# Designing a minibinder against TrfB

A lone tryptophan sits in a loop at the binding site of this target, a TrfB transcriptional repressor domain-containing protein from Methylococcaceae. Around it lie helices and loops rich in polar and basic side chains. All structures and binding effects here come from computation, not experiment.

Target sequence: MSAEREERRMSKAEFNAVRDLMKLTKDRTDAAYAVLVNGAGLKAVADQYGWTRQAVNGAVNSAMRARDKYRAAQEIEQNEIKALLPEGWDLVSMAAPVDLIEKFRISVSRRRSSK

Starting minibinder (94 residues): SLTITIKLDMSEEEVEKFLNDLLNKLDDLVDFVKNEEYDEDAGTLTLELKAPESKVDDIISKVKEVVSKYPGVKEVEIVTDSGDKVVITNKNSN

Here is the predicted structure of the unmutated complex.
Amino acid sequence: MSAEREERRMSKAEFNAVRDLMKLTKDRTDAAYAVLVNGAGLKAVADQYGWTRQAVNGAVNSAMRARDKYRAAQEIEQNEIKALLPEGWDLVSMAAPVDLIEKFRISVSRRRSSK
Amino acid sequence: SLTITIKLDMSEEEVEKFLNDLLNKLDDLVDFVKNEEYDEDAGTLTLELKAPESKVDDIISKVKEVVSKYPGVKEVEIVTDSGDKVVITNKNSN
Repeated sequence: MSAEREERRMSKAEFNAVRDLMKLTKDRTDAAYAVLVNGAGLKAVADQYGWTRQAVNGAVNSAMRARDKYRAAQEIEQNEIKALLPEGWDLVSMAAPVDLIEKFRISVSRRRSSK
Repeated sequence: SLTITIKLDMSEEEVEKFLNDLLNKLDDLVDFVKNEEYDEDAGTLTLELKAPESKVDDIISKVKEVVSKYPGVKEVEIVTDSGDKVVITNKNSN
């Protein structure tokens, strides 16, 4: 199947992060959530709301546009931050055990102080 | 394709009713909805539609019909790919 089908999904976290940026009414937003997060079919959602499939697809398209704008903005911000870093430094984000995070933070702090 | 910009003075609940009625009435005239944006603060709804040029006059006619049922719709501007602009003022607006 095509990569376009895979690209038309969102995690719940991603959807909720961009929800207020979508400029959709509540029912249009909820319909997009059903398709993008829960994986519901366009016909099933259309039947639920009394809409056509293309009306549901329109809400989905608009939600995807909001996500694409958010991702582009995040990339710009990360690039600006990275551009300010000293040589040999990078920006990373990850989930890790708290004790390892604290050890890492101490190590970074020492490195920053030694210049 | 067509860009329809709609000036509104009504609740979001009424906007949802209007939008759903409009898209239902346009379903057989448009190929798909490319984008929609509802700006609550500005009171505007913008639709980007993909439709054959042969359907543009029918789309304009249907928009007029639906708009007349919703007093909270103040004005509609339709801009085509050729740059033609149609402004519809709702005779039944508040």

The binder meets the target mainly through its first helix and second strand. Each step mutates the binder and compares it with the parent, the best design so far.

## 1. N35V

The N35V change decreases the binder's predicted affinity. N35, on the second strand, hydrogen-bonds to target S62 and R65, whereas the valine variant cannot be placed reliably. Valine generally suits strands, so the likelier problem is the missing polar amide. The starting design remains the parent.

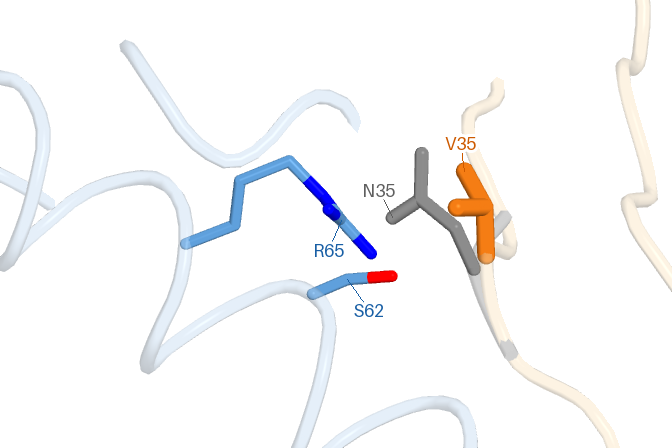
N35V beside target S62 and R65, with the old side chain gray, the new one orange and target residues blue. Dashes in these pictures mark polar contacts in a single prediction; the description keeps to bonds found in a majority of the models.

## 2. K34L

K34L is a predicted gain for binding and becomes the parent. The lysine only grazes target N61 and R65, and the leucine only N61. New contacts appear nearby: binder V33 meets target Q54, while binder E36 rests against G58 and hydrogen-bonds to the A59 backbone. Removing a positive charge near R65 may help the strand settle.

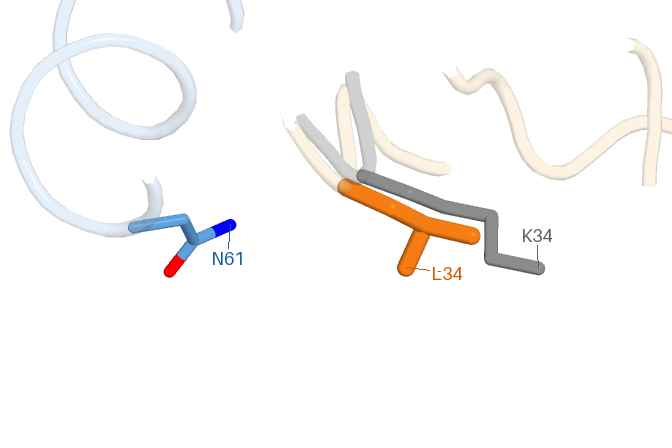
K34L beside target N61.

## 3. V30A/E36L

With V30A/E36L, the binder's modelled hold loosens, so the parent stays. Loop position 30 keeps its backbone hydrogen bond to target Q54. Leucine at 36 still touches target L24 but cannot make glutamate's salt bridge to R28 or its hydrogen bond to A59. Binder E16 takes over R28, and binder N20 loses its bond to W51. Either mutation could be responsible.

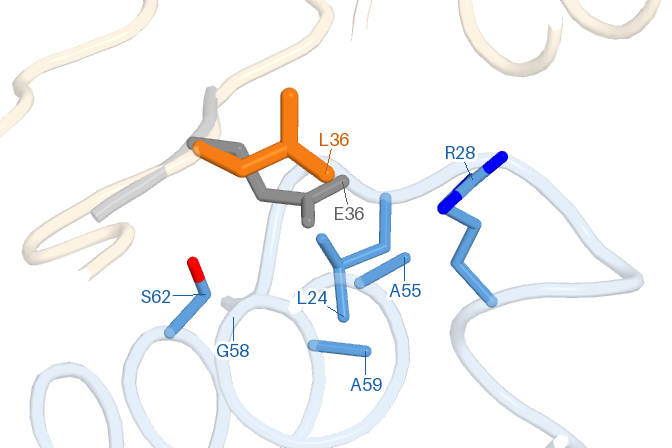
E36L among target L24, R28, A55, G58, A59 and S62.

## 4. L19I/D31G/E36N

With L19I/D31G/E36N installed, the binder is expected to be far inferior, and the parent is kept. No dependable complex emerges. The mutations reshape a helix residue lying against target R28, make the strand more flexible near Q54 and remove the charge paired with R28. Their effects cannot be separated.

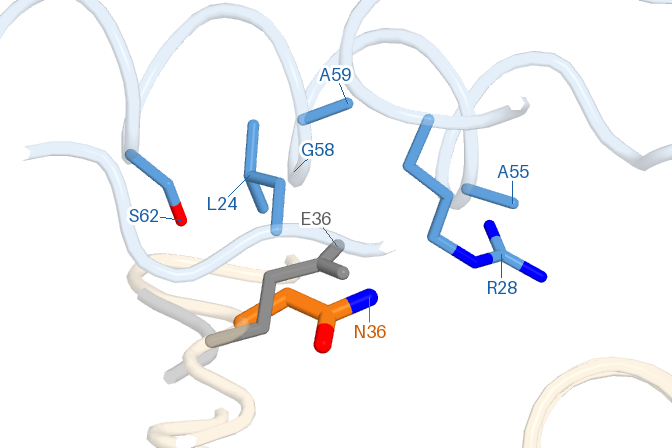
E36N among target L24, R28, A55, G58, A59 and S62.

## 5. L34F/E36T/E37D

The binder with L34F/E36T/E37D falls far short of the parent in the prediction and is dropped. F34 gains a backbone bond to target N61, while T36 keeps only the backbone bond to S62. D37 bonds to S62 and pairs with R65, which loses its salt bridge to binder E48. The new contacts evidently do not compensate, though no single cause stands out.

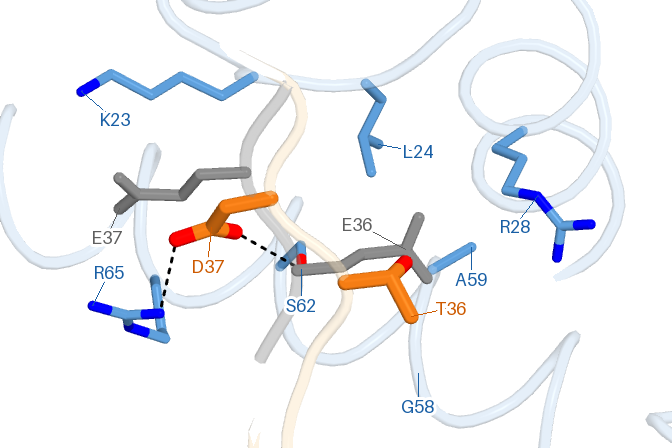
E36T/E37D among target K23, L24, R28, G58, A59, S62 and R65.

## 6. D27G

D27G lowers the computed affinity and is not kept. Binder D27, in the first helix, lies against target T52 and hydrogen-bonds to Q54 through both side chain and backbone. Glycine hardly reaches either, and binder F32 also loses its backbone bond to Q54. The aspartate appears to anchor this corner of the interface.

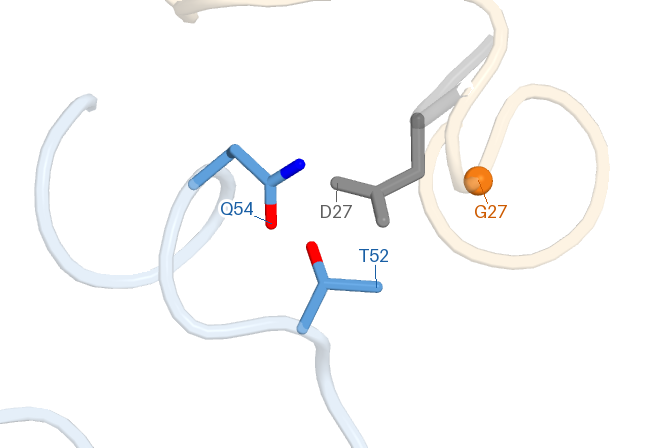
D27G beside target T52 and Q54.

## 7. L19Q

L19Q is a non-event for predicted binding, and the parent stands. Glutamine rests against target R28 just as leucine does. This suggests that a side chain of similar reach can serve here without being hydrophobic.

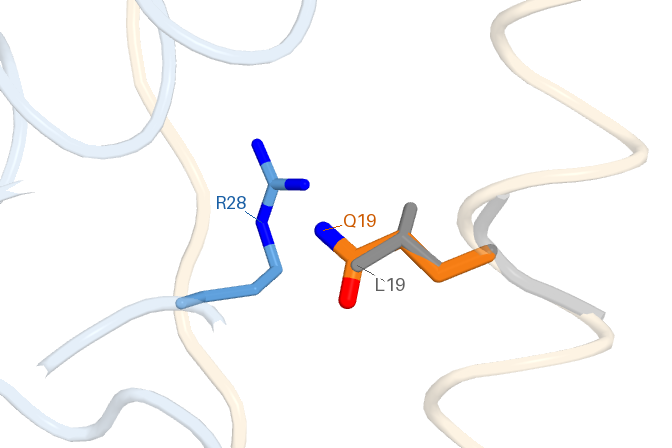
L19Q beside target R28.

## 8. E12K/L19A/L34V

With E12K/L19A/L34V, the predicted hold loosens sharply, leaving the parent in place. The variant has no trustworthy placement. In the parent, E12 touches target T25 and accepts a hydrogen bond from the K26 backbone, which a lysine side chain cannot do. Shortening the leucines near target R28 and N61 may add to the loss.

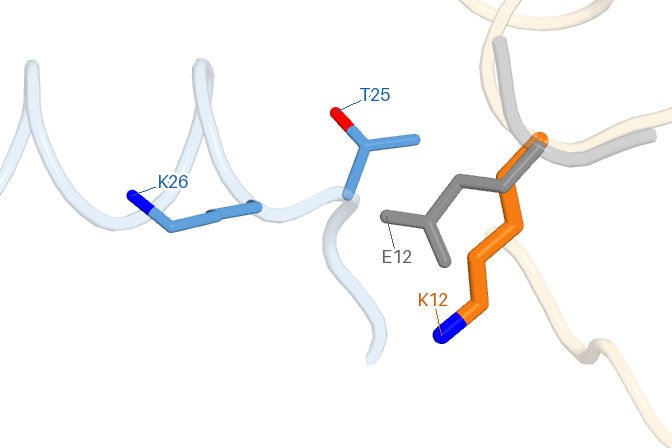
E12K beside target T25 and K26.

## 9. E16A/L23A

With E16A/L23A installed, the binder is modelled as much inferior and is set aside. Binder E16 lies against target T25 and D27 and bonds to the D27 backbone, while binder L23 covers target A55. The alanines yield no convincing complex, so any relief of repulsion between E16 and target D27 seems not to offset the trimmed helix face.

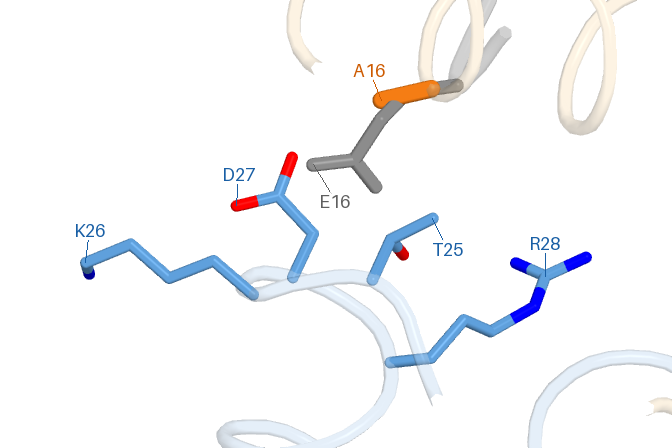
E16A beside target T25, K26, D27 and R28.

## 10. E16V/E36Q

The binder with E16V/E36Q is predicted to underperform the parent, which stays. V16 still touches target T25 and D27 but loses the hydrogen bond to the D27 backbone. Q36 fits against target R28, G58 and A59, replacing the salt bridge with neutral hydrogen bonds to R28 and the A55 backbone. Losing both acids near a basic target residue may outweigh that fit.

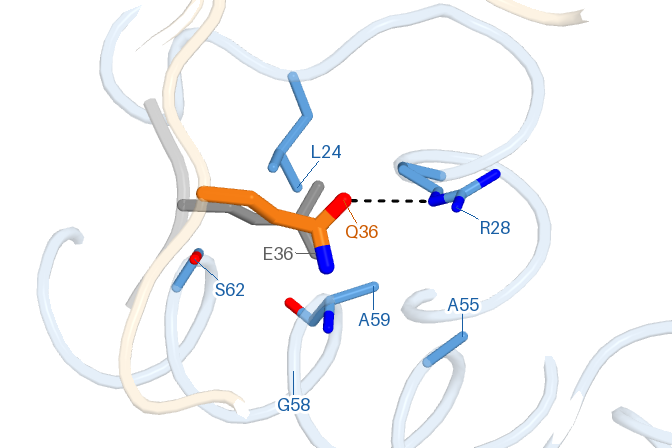
E36Q among target L24, R28, A55, G58, A59 and S62.

## 11. V30F/L34Y/E37P

V30F/L34Y/E37P greatly decreases the predicted affinity and is discarded. The binding mode becomes uncertain. The original residues offer only a backbone bond to target Q54 and glancing contacts with N61 and K23, which explain little. Proline may disrupt the strand, or the aromatic rings may crowd their surroundings.

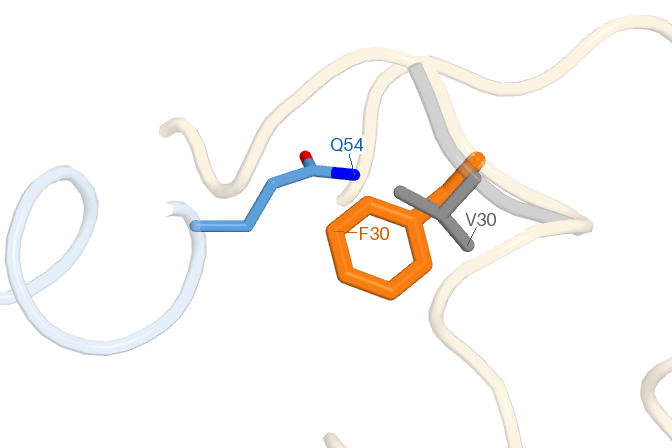
V30F beside target Q54.

## 12. E12Y

E12Y is a loss for computed binding, so the parent is unchanged. Tyrosine keeps the contact with target T25 and the bond to the K26 backbone, and also leans on K26, although binder E36 loses its bond to A59. The local contacts do not explain the drop. Negative charge may simply suit the neighborhood of K26 better.

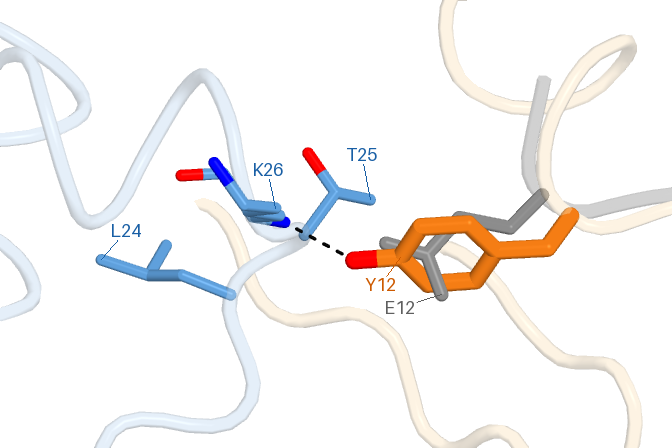
E12Y beside target L24, T25 and K26.

## 13. L23R/D27E/F32Y

With L23R/D27E/F32Y, the modelled hold loosens greatly, and the parent is retained. No reliable arrangement is found. Arginine puts a long, charged side chain where leucine meets target A55, and glutamate lengthens the anchor at T52 and Q54. Tyrosine enlarges a residue that binds Q54 through its backbone. Any of these could interfere.

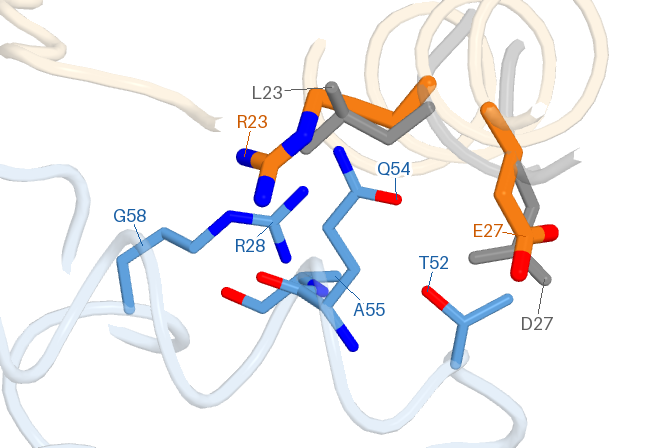
L23R/D27E among target R28, T52, Q54, A55 and G58.

## 14. L19G/E37R

With L19G/E37R installed, the binder is expected to be far weaker and is not carried forward. Its position on the target is unresolved. Glycine removes the side chain lying against target R28 and tends to destabilize helices, while arginine brings positive charge near target K23. Both are plausible causes.

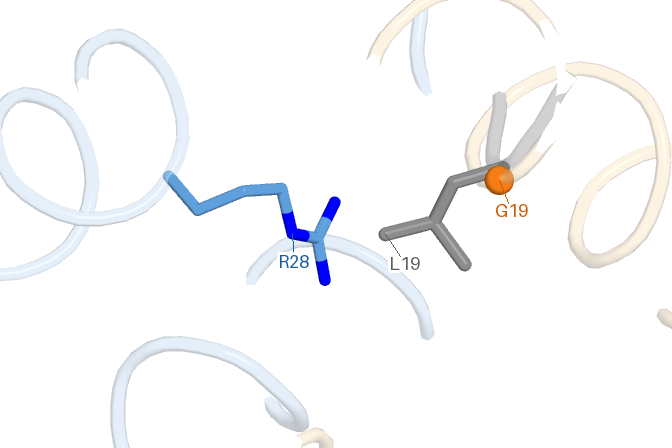
L19G beside target R28, with the variant superimposed on the parent's pose.

## 15. E16P/D39E

The binder with E16P/D39E trails the parent in predicted binding and is dropped. The longer E39 forms a salt bridge with target K23. However, P16 only brushes target T25 and D27, and binder E12 loses its contacts with T25 and K26. Proline may distort this part of the helix.

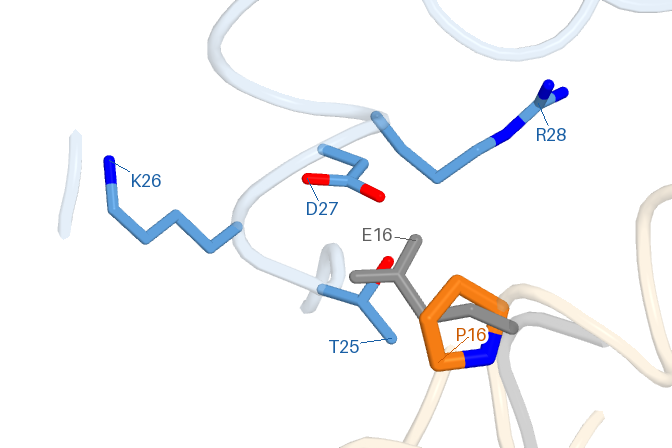
E16P beside target T25, K26, D27 and R28.

## 16. N24K/E36T

N24K/E36T increases the predicted affinity and becomes the parent. Binder N24 only skims target G50, W51 and T52, whereas lysine reaches a hydrogen bond with the G50 backbone. T36 keeps just the backbone bond to target S62, and binder E16 shifts from T25 and D27 to pair with R28. E36T also appears in step 5, with the opposite outcome, so context matters and neither mutation earns sole credit.

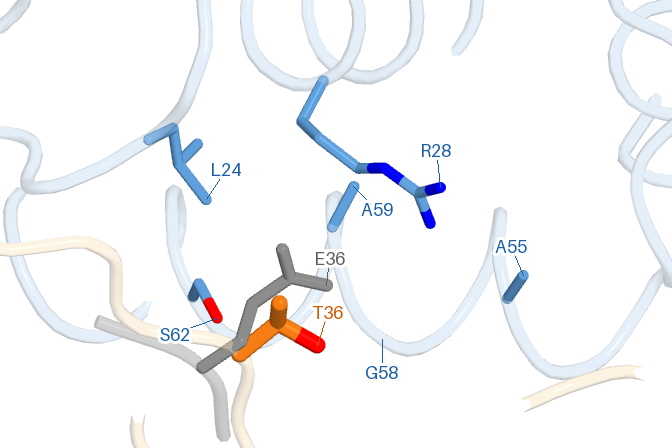
E36T among target L24, R28, A55, G58, A59 and S62.

## 17. D27M/L34R/E48D

D27M/L34R/E48D is a large predicted loss for binding, and the parent stays. The complex cannot be modelled with confidence. Methionine lacks the carboxylate that bonds to target Q54, and arginine returns positive charge near R65. On the third strand, aspartate shortens the acid that pairs with R65. Each could contribute.

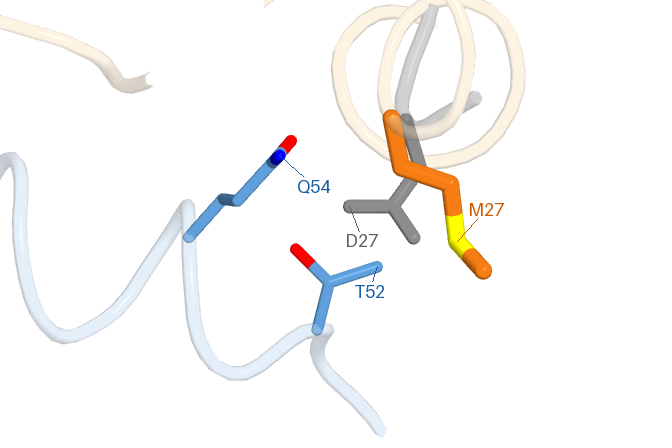
D27M beside target T52 and Q54.

## 18. N20L/F32E/T36E

With N20L/F32E/T36E, the computed hold tightens, and this variant becomes the parent. L20 lies against target W51 as asparagine does, but offers the ring a nonpolar surface. E32 keeps the backbone bond to target Q54 and adds hydrogen bonds to N57 and N61. The restored E36 regains target L24 and the R28 salt bridge. Binder E16 returns to target T25 and D27, while binder K24 loses its G50 bond. The gain belongs to the combination.

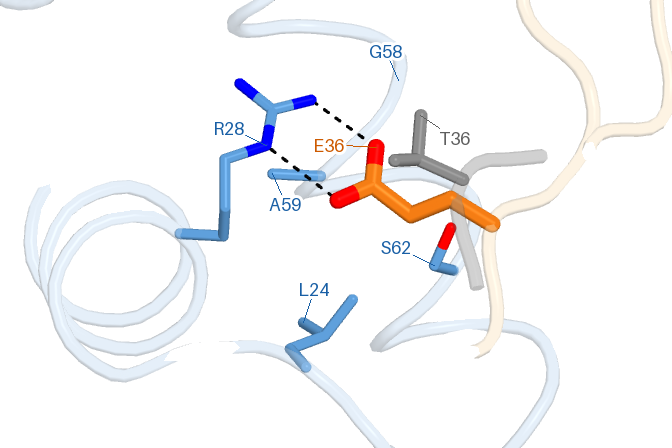
T36E among target L24, R28, G58, A59 and S62.

## The resulting design

The best design carries N20L/N24K/F32E/K34L, with position 36 back at glutamate. It is predicted to bind far better than the starting design, through a confidently modelled interface.

Final sequence: SLTITIKLDMSEEEVEKFLLDLLKKLDDLVDEVLNEEYDEDAGTLTLELKAPESKVDDIISKVKEVVSKYPGVKEVEIVTDSGDKVVITNKNSN

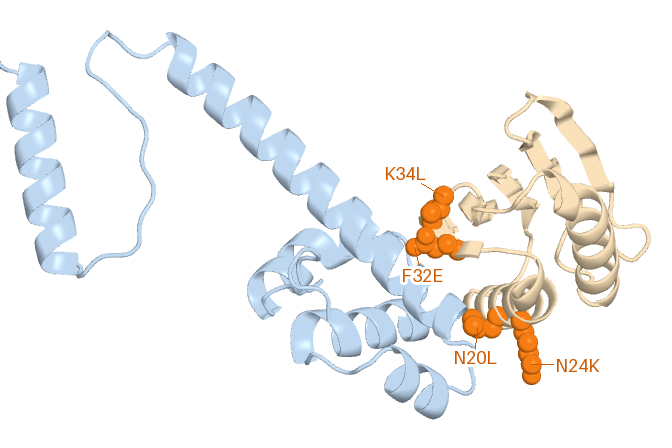
The whole final complex, with the target pale blue, the binder pale orange and side chains that differ from the start as orange spheres.

## What this target wants

Along the binder's first helix, the predictions favor glutamates at 12 and 16, beside target T25 to D27, and aspartate at 27 for target T52 and Q54. Leucines at 20 and 23 cover target W51 and A55, and position 19 accepts leucine or glutamine against R28. Lysine at 24 is favored only as part of a pair of mutations.

Along the second strand, backbone hydrogen bonds run to target Q54, N61, S62 and K23. The predictions favor leucine over lysine at 34 and asparagine at 35 for target S62 and R65. The best design also has glutamate at 32 for N57 and N61, and glutamates at 36, 37 and 48 for target R28, K69 and R65. Position 36 can be threonine in a design where E16 pairs with R28.

The clearest things to avoid are valine at 35, glycine at 27 and tyrosine at 12, each unfavorable alone. Mutation combinations also argue against prolines in the contacting helix or strand, trimming the helix face to alanine or glycine, and adding positive charge near the target's lysines and arginines.